The target is the sulfur relay protein TusB from Photobacterium.

Target sequence: MLHMIFSSPFQNRALQQCMAQLLPGDEILLLQDGVVAATAPGQLESVLTQGVAVYALDTDLLARGLAGRVVSEVEVIDHNRFVELTVCHPNCMKWA

Starting nanobody, numbered sequentially along the chain: QVQLQESGGGLVQAGGSLRLSCAASERLSSSYRVGWFRQAPGREREFLAQIVWFNGRAYYAESVKDRTTISRDNAKNTVYLEMNNLNADDTGIYFCAAKRGPRRVAESYYDYWGQGTQVTVSS

This is the structural model for those sequences.
Amino acid sequence: MLHMIFSSPFQNRALQQCMAQLLPGDEILLLQDGVVAATAPGQLESVLTQGVAVYALDTDLLARGLAGRVVSEVEVIDHNRFVELTVCHPNCMKWA
Amino acid sequence: QVQLQESGGGLVQAGGSLRLSCAASERLSSSYRVGWFRQAPGREREFLAQIVWFNGRAYYAESVKDRTTISRDNAKNTVYLEMNNLNADDTGIYFCAAKRGPRRVAESYYDYWGQGTQVTVSS
């Protein structure tokens, strides 16, 4: 399943709730204000240490001035890669 | 399909510097990382440096980090490798390579490779 996170981990618990419900093969996609988590390695440590793939959209990072602060374990993606991820997963879940 | 072409190799004197270029055939997207490798005669390919295309963040092999710089020019779609204080052990074929995904530096993770450029360090 692809879990799409739209809100900052500093604004609500959406990311934390998502991380508690991950199953094998699930992946995390950070969008809109959710990309703030890509700059905060402590917020992602548990899932990154489990080898869960975490993505962040390039345009959302740029719009927030976060490009230079993305941690190395997070994969920055463009719109084409975003579309590929949504096609590759049978289900997507939104967290806001 | 990304095609890569290295240039800037040749003969260099010991103590000198090299500046290599790696031109990509098409615009690299934000998902790409570009690495430089080298292969001395009779040895395995050695990772030197990697750059994240999106923001220019660089990673270096410990053995060369103090004399090596990787950079990119977004407008020219080109990655550069500079290395100073060269010695005979720096002789070899230098390759650029591209991959998508997170930081992994082993050559097996790279999907696209240039043909390589020869660097020879003379005493």
């Amino acid at each position: 399943m692809l879990h799409m996170i739209f809100s900052s981990p500093f604004q609500n618990r959406a990311l934390q709730q998502c991380m508690a419900q991950l199953l094998p093969g699930d992946e995390i996609l950070l969008l809109q204000d959710g990309v703030v988590a890509a700059t905060a390695p402590g917020q992602l440590e548990s899932v990154l240490t489990q080898g869960v793939a975490v993505y962040a959209l390039d345009t959302d990072l740029l719009a927030r001035g976060l490009a230079g602060r993305v941690v190395s374990e997070v994969e920055v993606i463009d719109h084409n890669r975003f579309v590929e991820l949504t096609v590759c997963h049978p289900n997507c879940m939104k967290w806001a | 399909q990304v095609q890569l072409q290295e240039s800037g190799g040749g003969l260099v004197q010991a103590g000198g510097s090299l500046r290599l270029s790696c031109a990509a055939s098409e615009r690299l997207s934000s998902s790409y990382r570009v690495g430089w490798f080298r292969q001395a005669p009779g040895r395995e390919r050695e990772f030197l440096a990697q750059i994240v295309w999106f923001n220019g963040r660089a990673y270096y092999a410990e053995s060369v980090k103090d004399r090596t710089t990787i950079s990119r020019d977004n407008a020219k779609n080109t990655v550069y490798l500079e290395m100073n204080n060269l010695n005979a052990d720096d002789t070899g074929i230098y390759f650029c390579a591209a991959k998508r995904g997170p930081r992994r530096v082993a050559e097996s993770y790279y999907d696209y490779w240039g043909q390589g450029t020869q660097v020879t360090v003379s005493s």

All structures and binding effects described here are predicted by computation, and none has been measured in the laboratory.

The G101K variant should bind the target less tightly than the starting design. The binder's Gly101, in CDR3, only grazes target Glu75, and with lysine there the complex cannot be modelled reliably. A positive charge near a glutamate looks attractive, but the loop may need glycine's small size or backbone freedom.

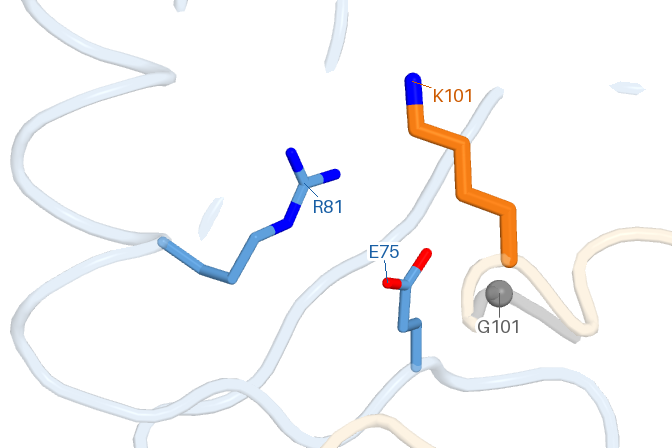
G101K near target Glu75 and Arg81, with the old side chain in gray, the new one in orange and target residues in blue. The close-ups each come from a single predicted structure, whose polar contacts are dashed; the discussion ignores those that don't recur across predictions.

When F54R is introduced into the starting design, predicted binding is weakened. The binder's Phe54, in CDR2, rests against target Asp58, Leu61, Leu62, Ala67 and Val76, whereas the arginine variant has no dependable placement. Apart from Asp58 this patch is nonpolar, so burying a charge in place of the ring probably costs more than pairing with the aspartate could repay.

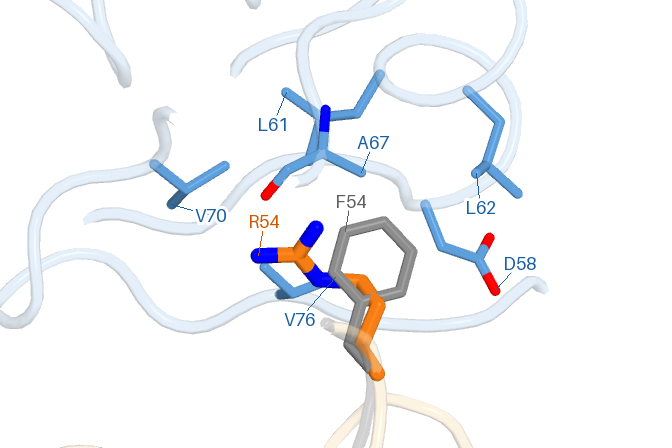
F54R laid onto the earlier design's pose, with target Asp58, Leu61, Leu62, Ala67, Val70 and Val76.

Carrying S31H/F54K/R103Q, the binder is expected to bind less readily than the starting design. Its Ser31, in CDR1, loses a defined hydrogen bond to the backbone of target Val76 as the whole arrangement becomes uncertain. Also replaced are the Phe54 ring and Arg103, which brushes target Ser72 from CDR3. A charge in the nonpolar patch is a plausible cause, but the mutations cannot be separated here.

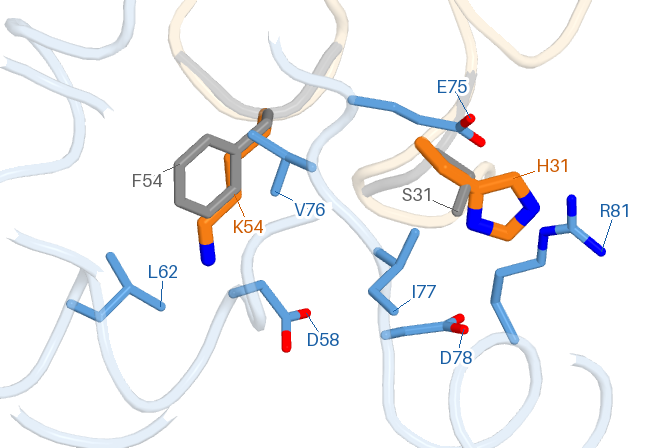
F54K and S31H laid onto the earlier design's pose, with target Asp58, Leu62, Glu75, Val76, Ile77, Asp78 and Arg81.

The S30A variant should bind less tightly than the starting design. The binder's Ser30, in CDR1, lies against target Asp58 and hydrogen bonds to it, while the alanine variant yields no trustworthy complex. Alanine is serine without its hydroxyl, which suggests that this small polar contact matters.

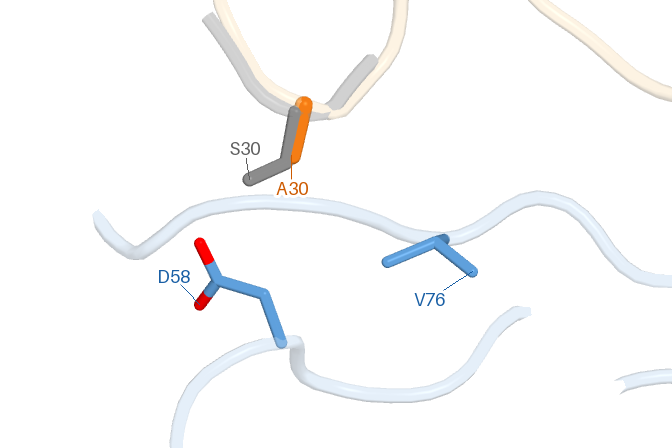
S30A beside target Asp58 and Val76.

When R57W/R100N/R103N is introduced, binding is predicted to fall below that of the starting design. The binder's Arg57, in CDR2, hydrogen bonds to the backbone of target Val70. Its Arg100, in CDR3, forms a salt bridge with target Glu84 but also sits near the like charge of target Arg81, and its Arg103 skims target Ser72. With all three replaced, the docking is unclear. Removing so much positive charge beside an acidic surface may hurt, though no single mutation can be blamed.

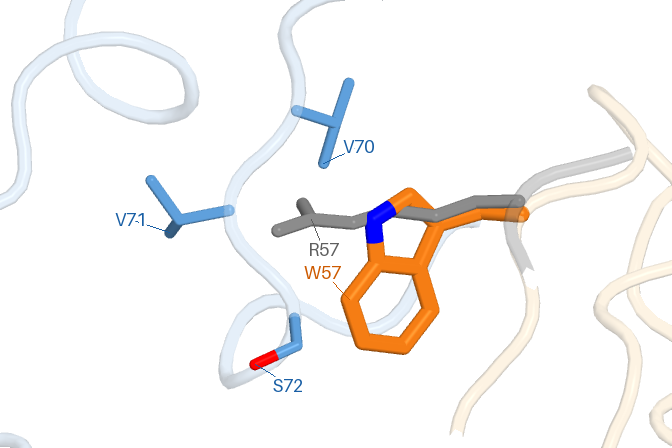
R57W near target Val70, Val71 and Ser72.

With S29H/R33T/R103S, the binder is expected to engage the target less readily than the starting design. In CDR1, Ser29 lightly touches target Asp78 and Arg33 hydrogen bonds to the backbone of target Ser72, the residue that Arg103 also approaches. Threonine probably cannot reach as far as Arg33 does, but the variant's placement is too doubtful to show which change matters.

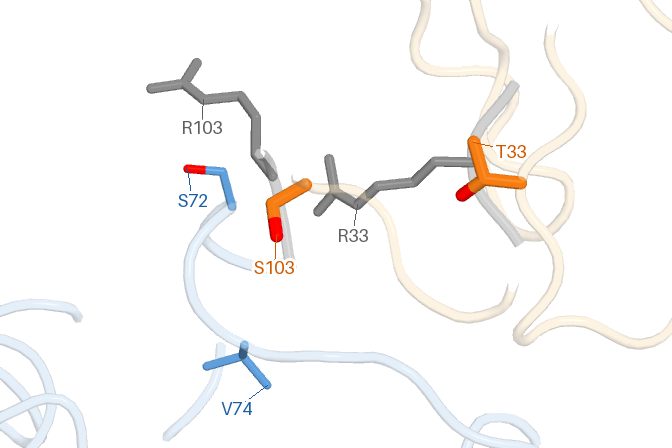
R103S and R33T near target Ser72 and Val74.

The F54K variant should bind less tightly than the starting design. This isolates a mutation from the earlier combination and shows that it is harmful alone. The ring's fit against target Leu61, Leu62 and their neighbours gives way to an uncertain complex. Lysine and arginine thus point to the same inference, that this patch favors a nonpolar partner over a flexible cation.

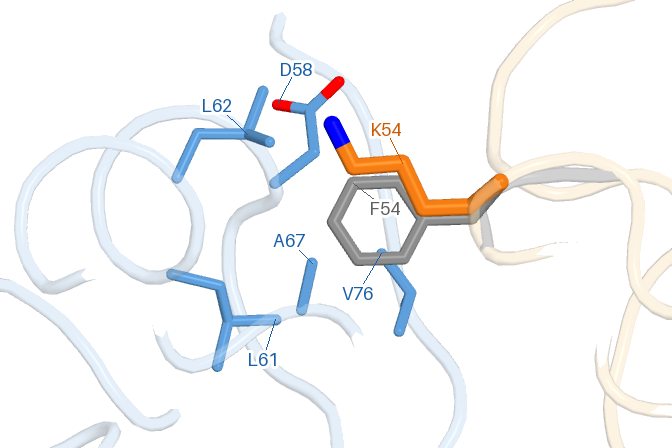
F54K laid onto the earlier design's pose, with target Asp58, Leu61, Leu62, Ala67 and Val76.

When S29T/R33N/V52S is introduced into the starting design, predicted binding is improved, and this becomes the best design so far. The binder's Thr29 hydrogen bonds to target Asp78, which serine only grazed. Asn33 gives up the arginine's bond to target Ser72, and CDR2 position 52 has no lasting target contact as either valine or serine. Threonine keeps a hydroxyl while restricting its orientation, which may help, but the gain belongs to the set. Evidently the Arg33 bond can be spared in this setting.

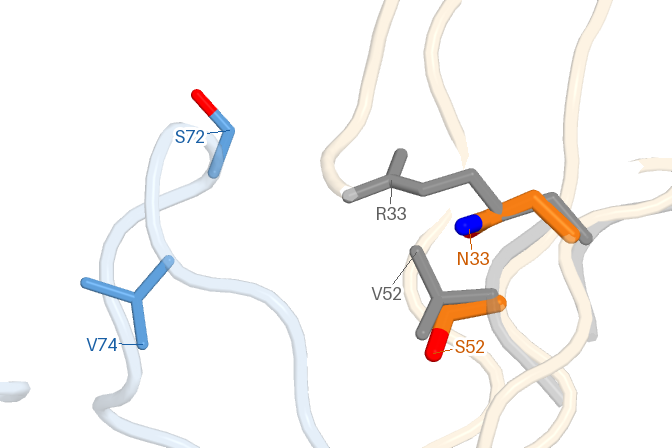
R33N and V52S, with target Ser72 and Val74.

Given K99Y as well, the binder is predicted to bind more readily than the best design so far, and the mutation is kept. Neither lysine nor tyrosine at this CDR3 position makes steady contact with the target. The new contacts appear in CDR1, where Thr29 settles against target Asp78 and Ser31 gains a hydrogen bond to target Glu75. The effect seems indirect, perhaps through the way the loops support one another.

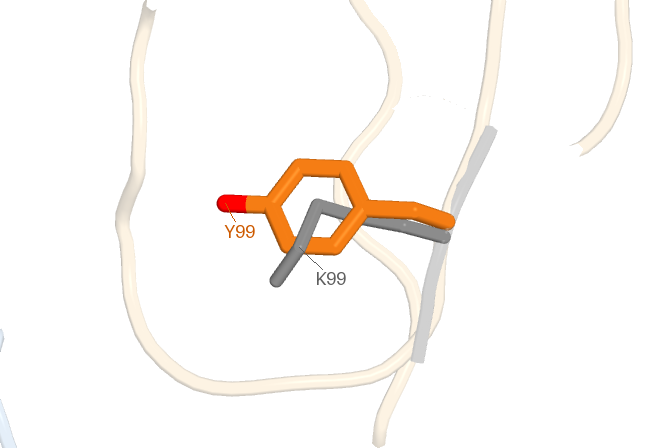
K99Y, with no target residue close enough to be drawn.

The S30G variant should bind far less tightly than the best design so far. The binder's Ser30 hydrogen bonds to target Asp58 and sits snugly against it, and with glycine no reliable complex emerges. As with alanine, the missing hydroxyl is the likely problem, and glycine may also loosen the loop.

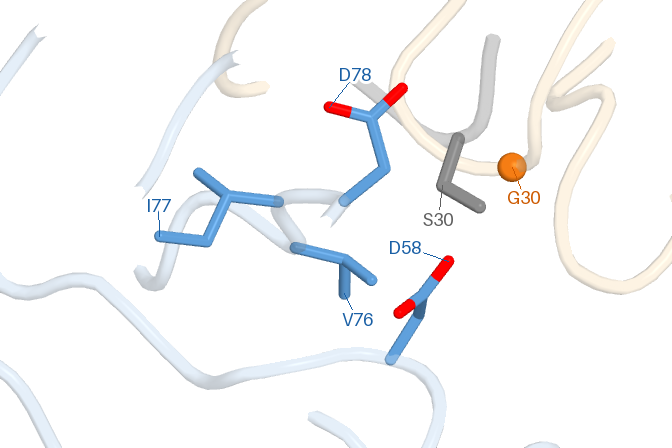
S30G near target Asp58, Val76, Ile77 and Asp78.

When P102Y is introduced into the best design so far, predicted binding is greatly weakened. The binder's Pro102, in CDR3, leans on target Glu73, but the tyrosine variant cannot be placed with confidence. Proline is compact and restrains the backbone, so a large aromatic replacement could both crowd the site and let the loop change shape.

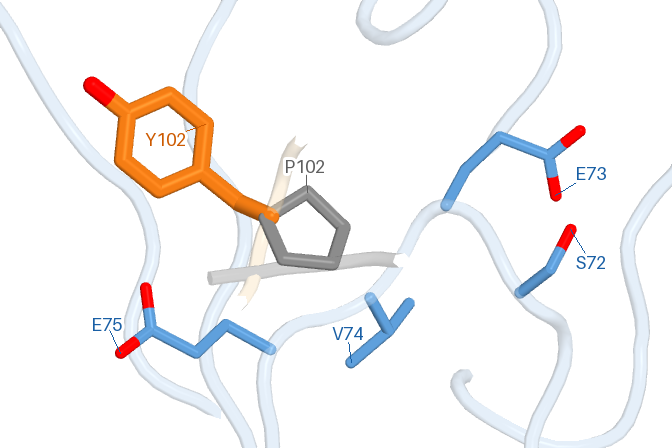
P102Y laid onto the earlier design's pose, with target Ser72, Glu73, Val74 and Glu75.

Carrying P102V, the binder is expected to bind less readily than the best design so far. Valine actually touches more of the target, extending from Glu73 to Val74 and Glu75, but the binder's Ser31 loses its hydrogen bond to Glu75. Extra local contact need not mean a better interface, since it may come at a neighbouring loop's expense.

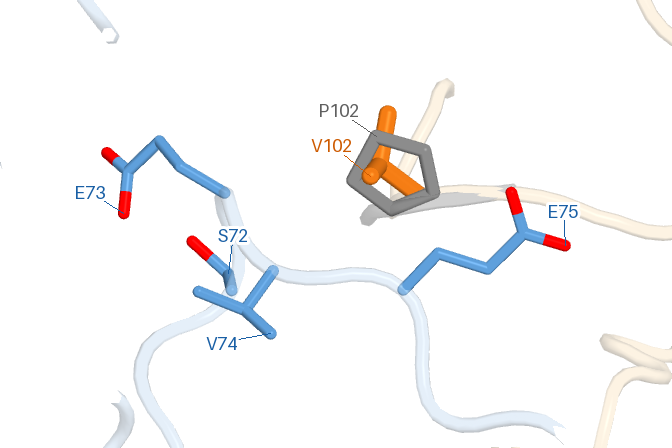
P102V beside target Ser72, Glu73, Val74 and Glu75.

The A106G variant should bind more tightly than the best design so far, and it is carried forward. This CDR3 position holds no persistent target contact before or after the change. Elsewhere in the binder, Ser30 now meets target Val76 and Pro102 reaches target Glu75. Glycine may let the loop seat itself more closely, although the contacts do not establish a mechanism.

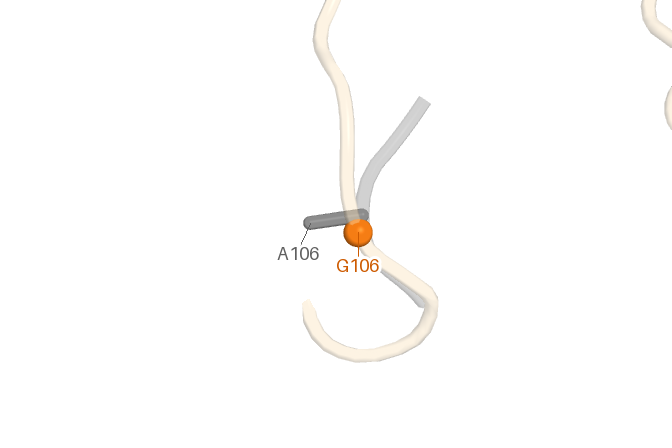
A106G, with no target residue near enough to be shown.

When F54L/P102F/R103T is introduced into the best design so far, binding is predicted to weaken sharply. Before the change, the binder's Phe54 covers the nonpolar patch, Pro102 lies along target Glu73, Val74 and Glu75, and Arg103 rests on target Ser72 with a hydrogen bond between their backbones. Afterwards the arrangement is unresolved. Several contacts are disturbed together, so we cannot tell whether leucine alone would serve at position 54.

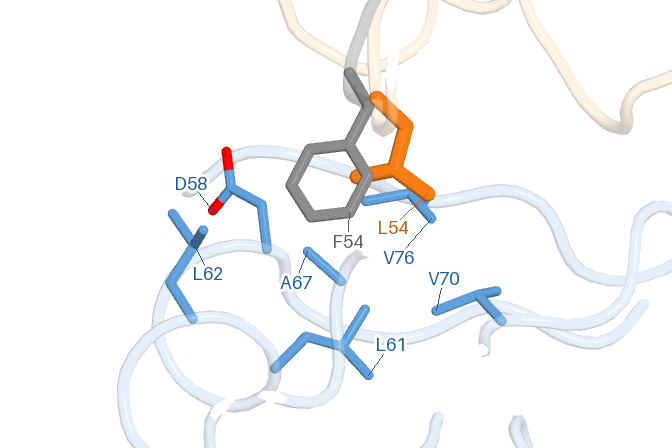
F54L laid onto the earlier design's pose, with target Asp58, Leu61, Leu62, Ala67, Val70 and Val76.

With S108E, the binder is expected to bind about as well as the best design so far, and the mutation is not kept. Neither serine nor glutamate at this CDR3 position engages the target steadily, which probably explains why the added charge matters so little.

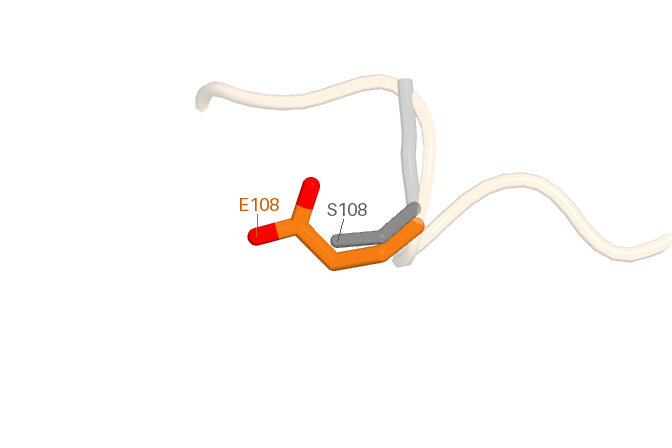
S108E, with no target residue within drawing range.

The P102H variant should bind much less tightly than the best design so far. Histidine still touches target Glu73 and Glu75 but loses proline's contact with Val74, and the binder's Ser30 comes away from target Val76. As with valine, a change in CDR3 is felt in CDR1, suggesting that proline helps position both loops.

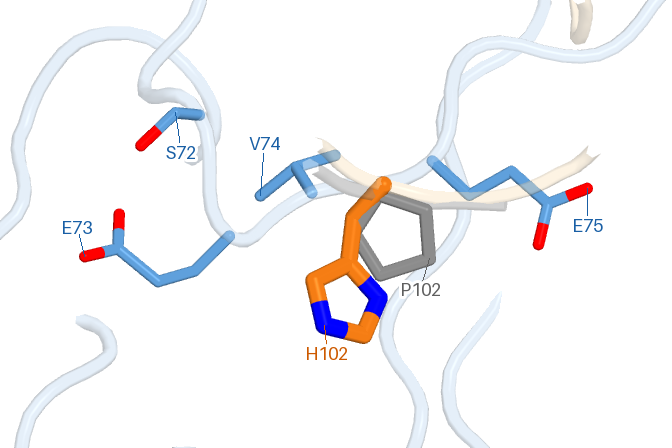
P102H beside target Ser72, Glu73, Val74 and Glu75.

When P102T is introduced into the best design so far, predicted binding drops steeply. Proline's fit along target Glu73 to Glu75 is replaced by a complex too uncertain to interpret. Threonine is about the size of valine, so bulk cannot explain every loss here. What all the replacements lack is proline's backbone-restraining ring.

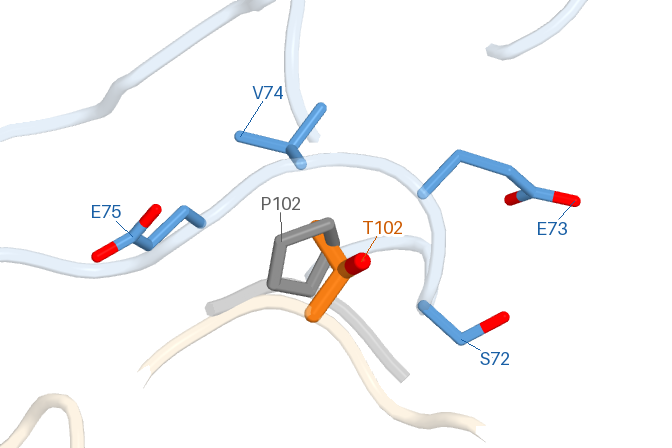
P102T near target Ser72, Glu73, Val74 and Glu75.

Bearing R100S, the binder is expected to bind far less readily than the best design so far. At this stage its Arg100 only brushes target Glu75 and Glu84, and serine retains just the light touch on Glu75. The larger losses are in CDR1, where Ser30 leaves target Val76 and Ser31 loses its hydrogen bonds to Glu75 and the Val76 backbone. Arginine may hold the loops in place or supply a useful charge near the glutamates.

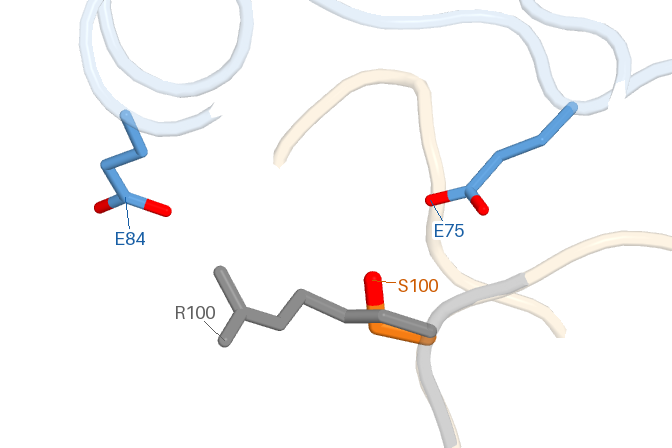
R100S with target Glu75 and Glu84.

The G101A variant should bind far less tightly than the best design so far. The binder's Gly101 has only a glancing contact with target Glu75, yet adding a methyl group leaves no convincing complex. Since lysine is also unfavorable, the position probably has little room for a side chain or needs a backbone shape that glycine adopts most easily.

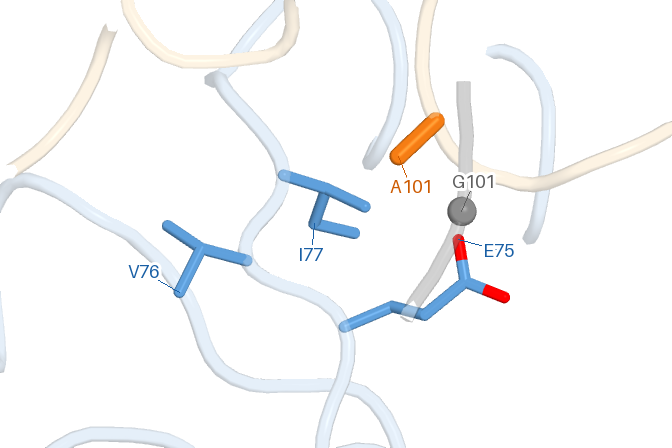
G101A near target Glu75, Val76 and Ile77.

The best design overall carries S29T/R33N/V52S/K99Y/A106G. It is predicted to bind far better than the starting design, with moderate confidence in the modelled interface.

Final sequence: QVQLQESGGGLVQAGGSLRLSCAASERLTSSYNVGWFRQAPGREREFLAQISWFNGRAYYAESVKDRTTISRDNAKNTVYLEMNNLNADDTGIYFCAAYRGPRRVGESYYDYWGQGTQVTVSS

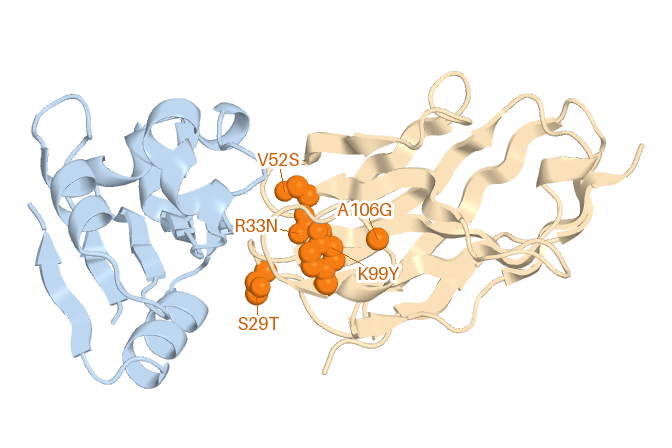
The whole final complex, with the target in pale blue, the binder in pale orange and side chains that differ from the start as orange spheres.

For this target, the predictions favor an aromatic ring at binder position 54, covering target Leu61, Leu62, Ala67 and Val76 beside Asp58. Nearby, the binder's Asn55 hydrogen bonds to the target backbone at Ala67, and Arg57 does so at Gly68 and Val70, though neither is varied alone. In CDR1 they favor small hydroxyl-bearing side chains: Thr29 against target Asp78, Ser30 bonded to Asp58, and Ser31 bonded to Glu75 and the Val76 backbone.

In CDR3 the predictions favor Arg100, Gly101 and Pro102, with the proline lying along target Glu73 to Glu75 and the binder's Arg103 pairing backbone to backbone with target Ser72. Tyr99 and Gly106 appear to help without steady contact of their own. The changes to avoid are a positive charge at binder position 54, loss of the hydroxyl at 30, shortening Arg100 to serine, adding a side chain at 101 and replacing the proline at 102.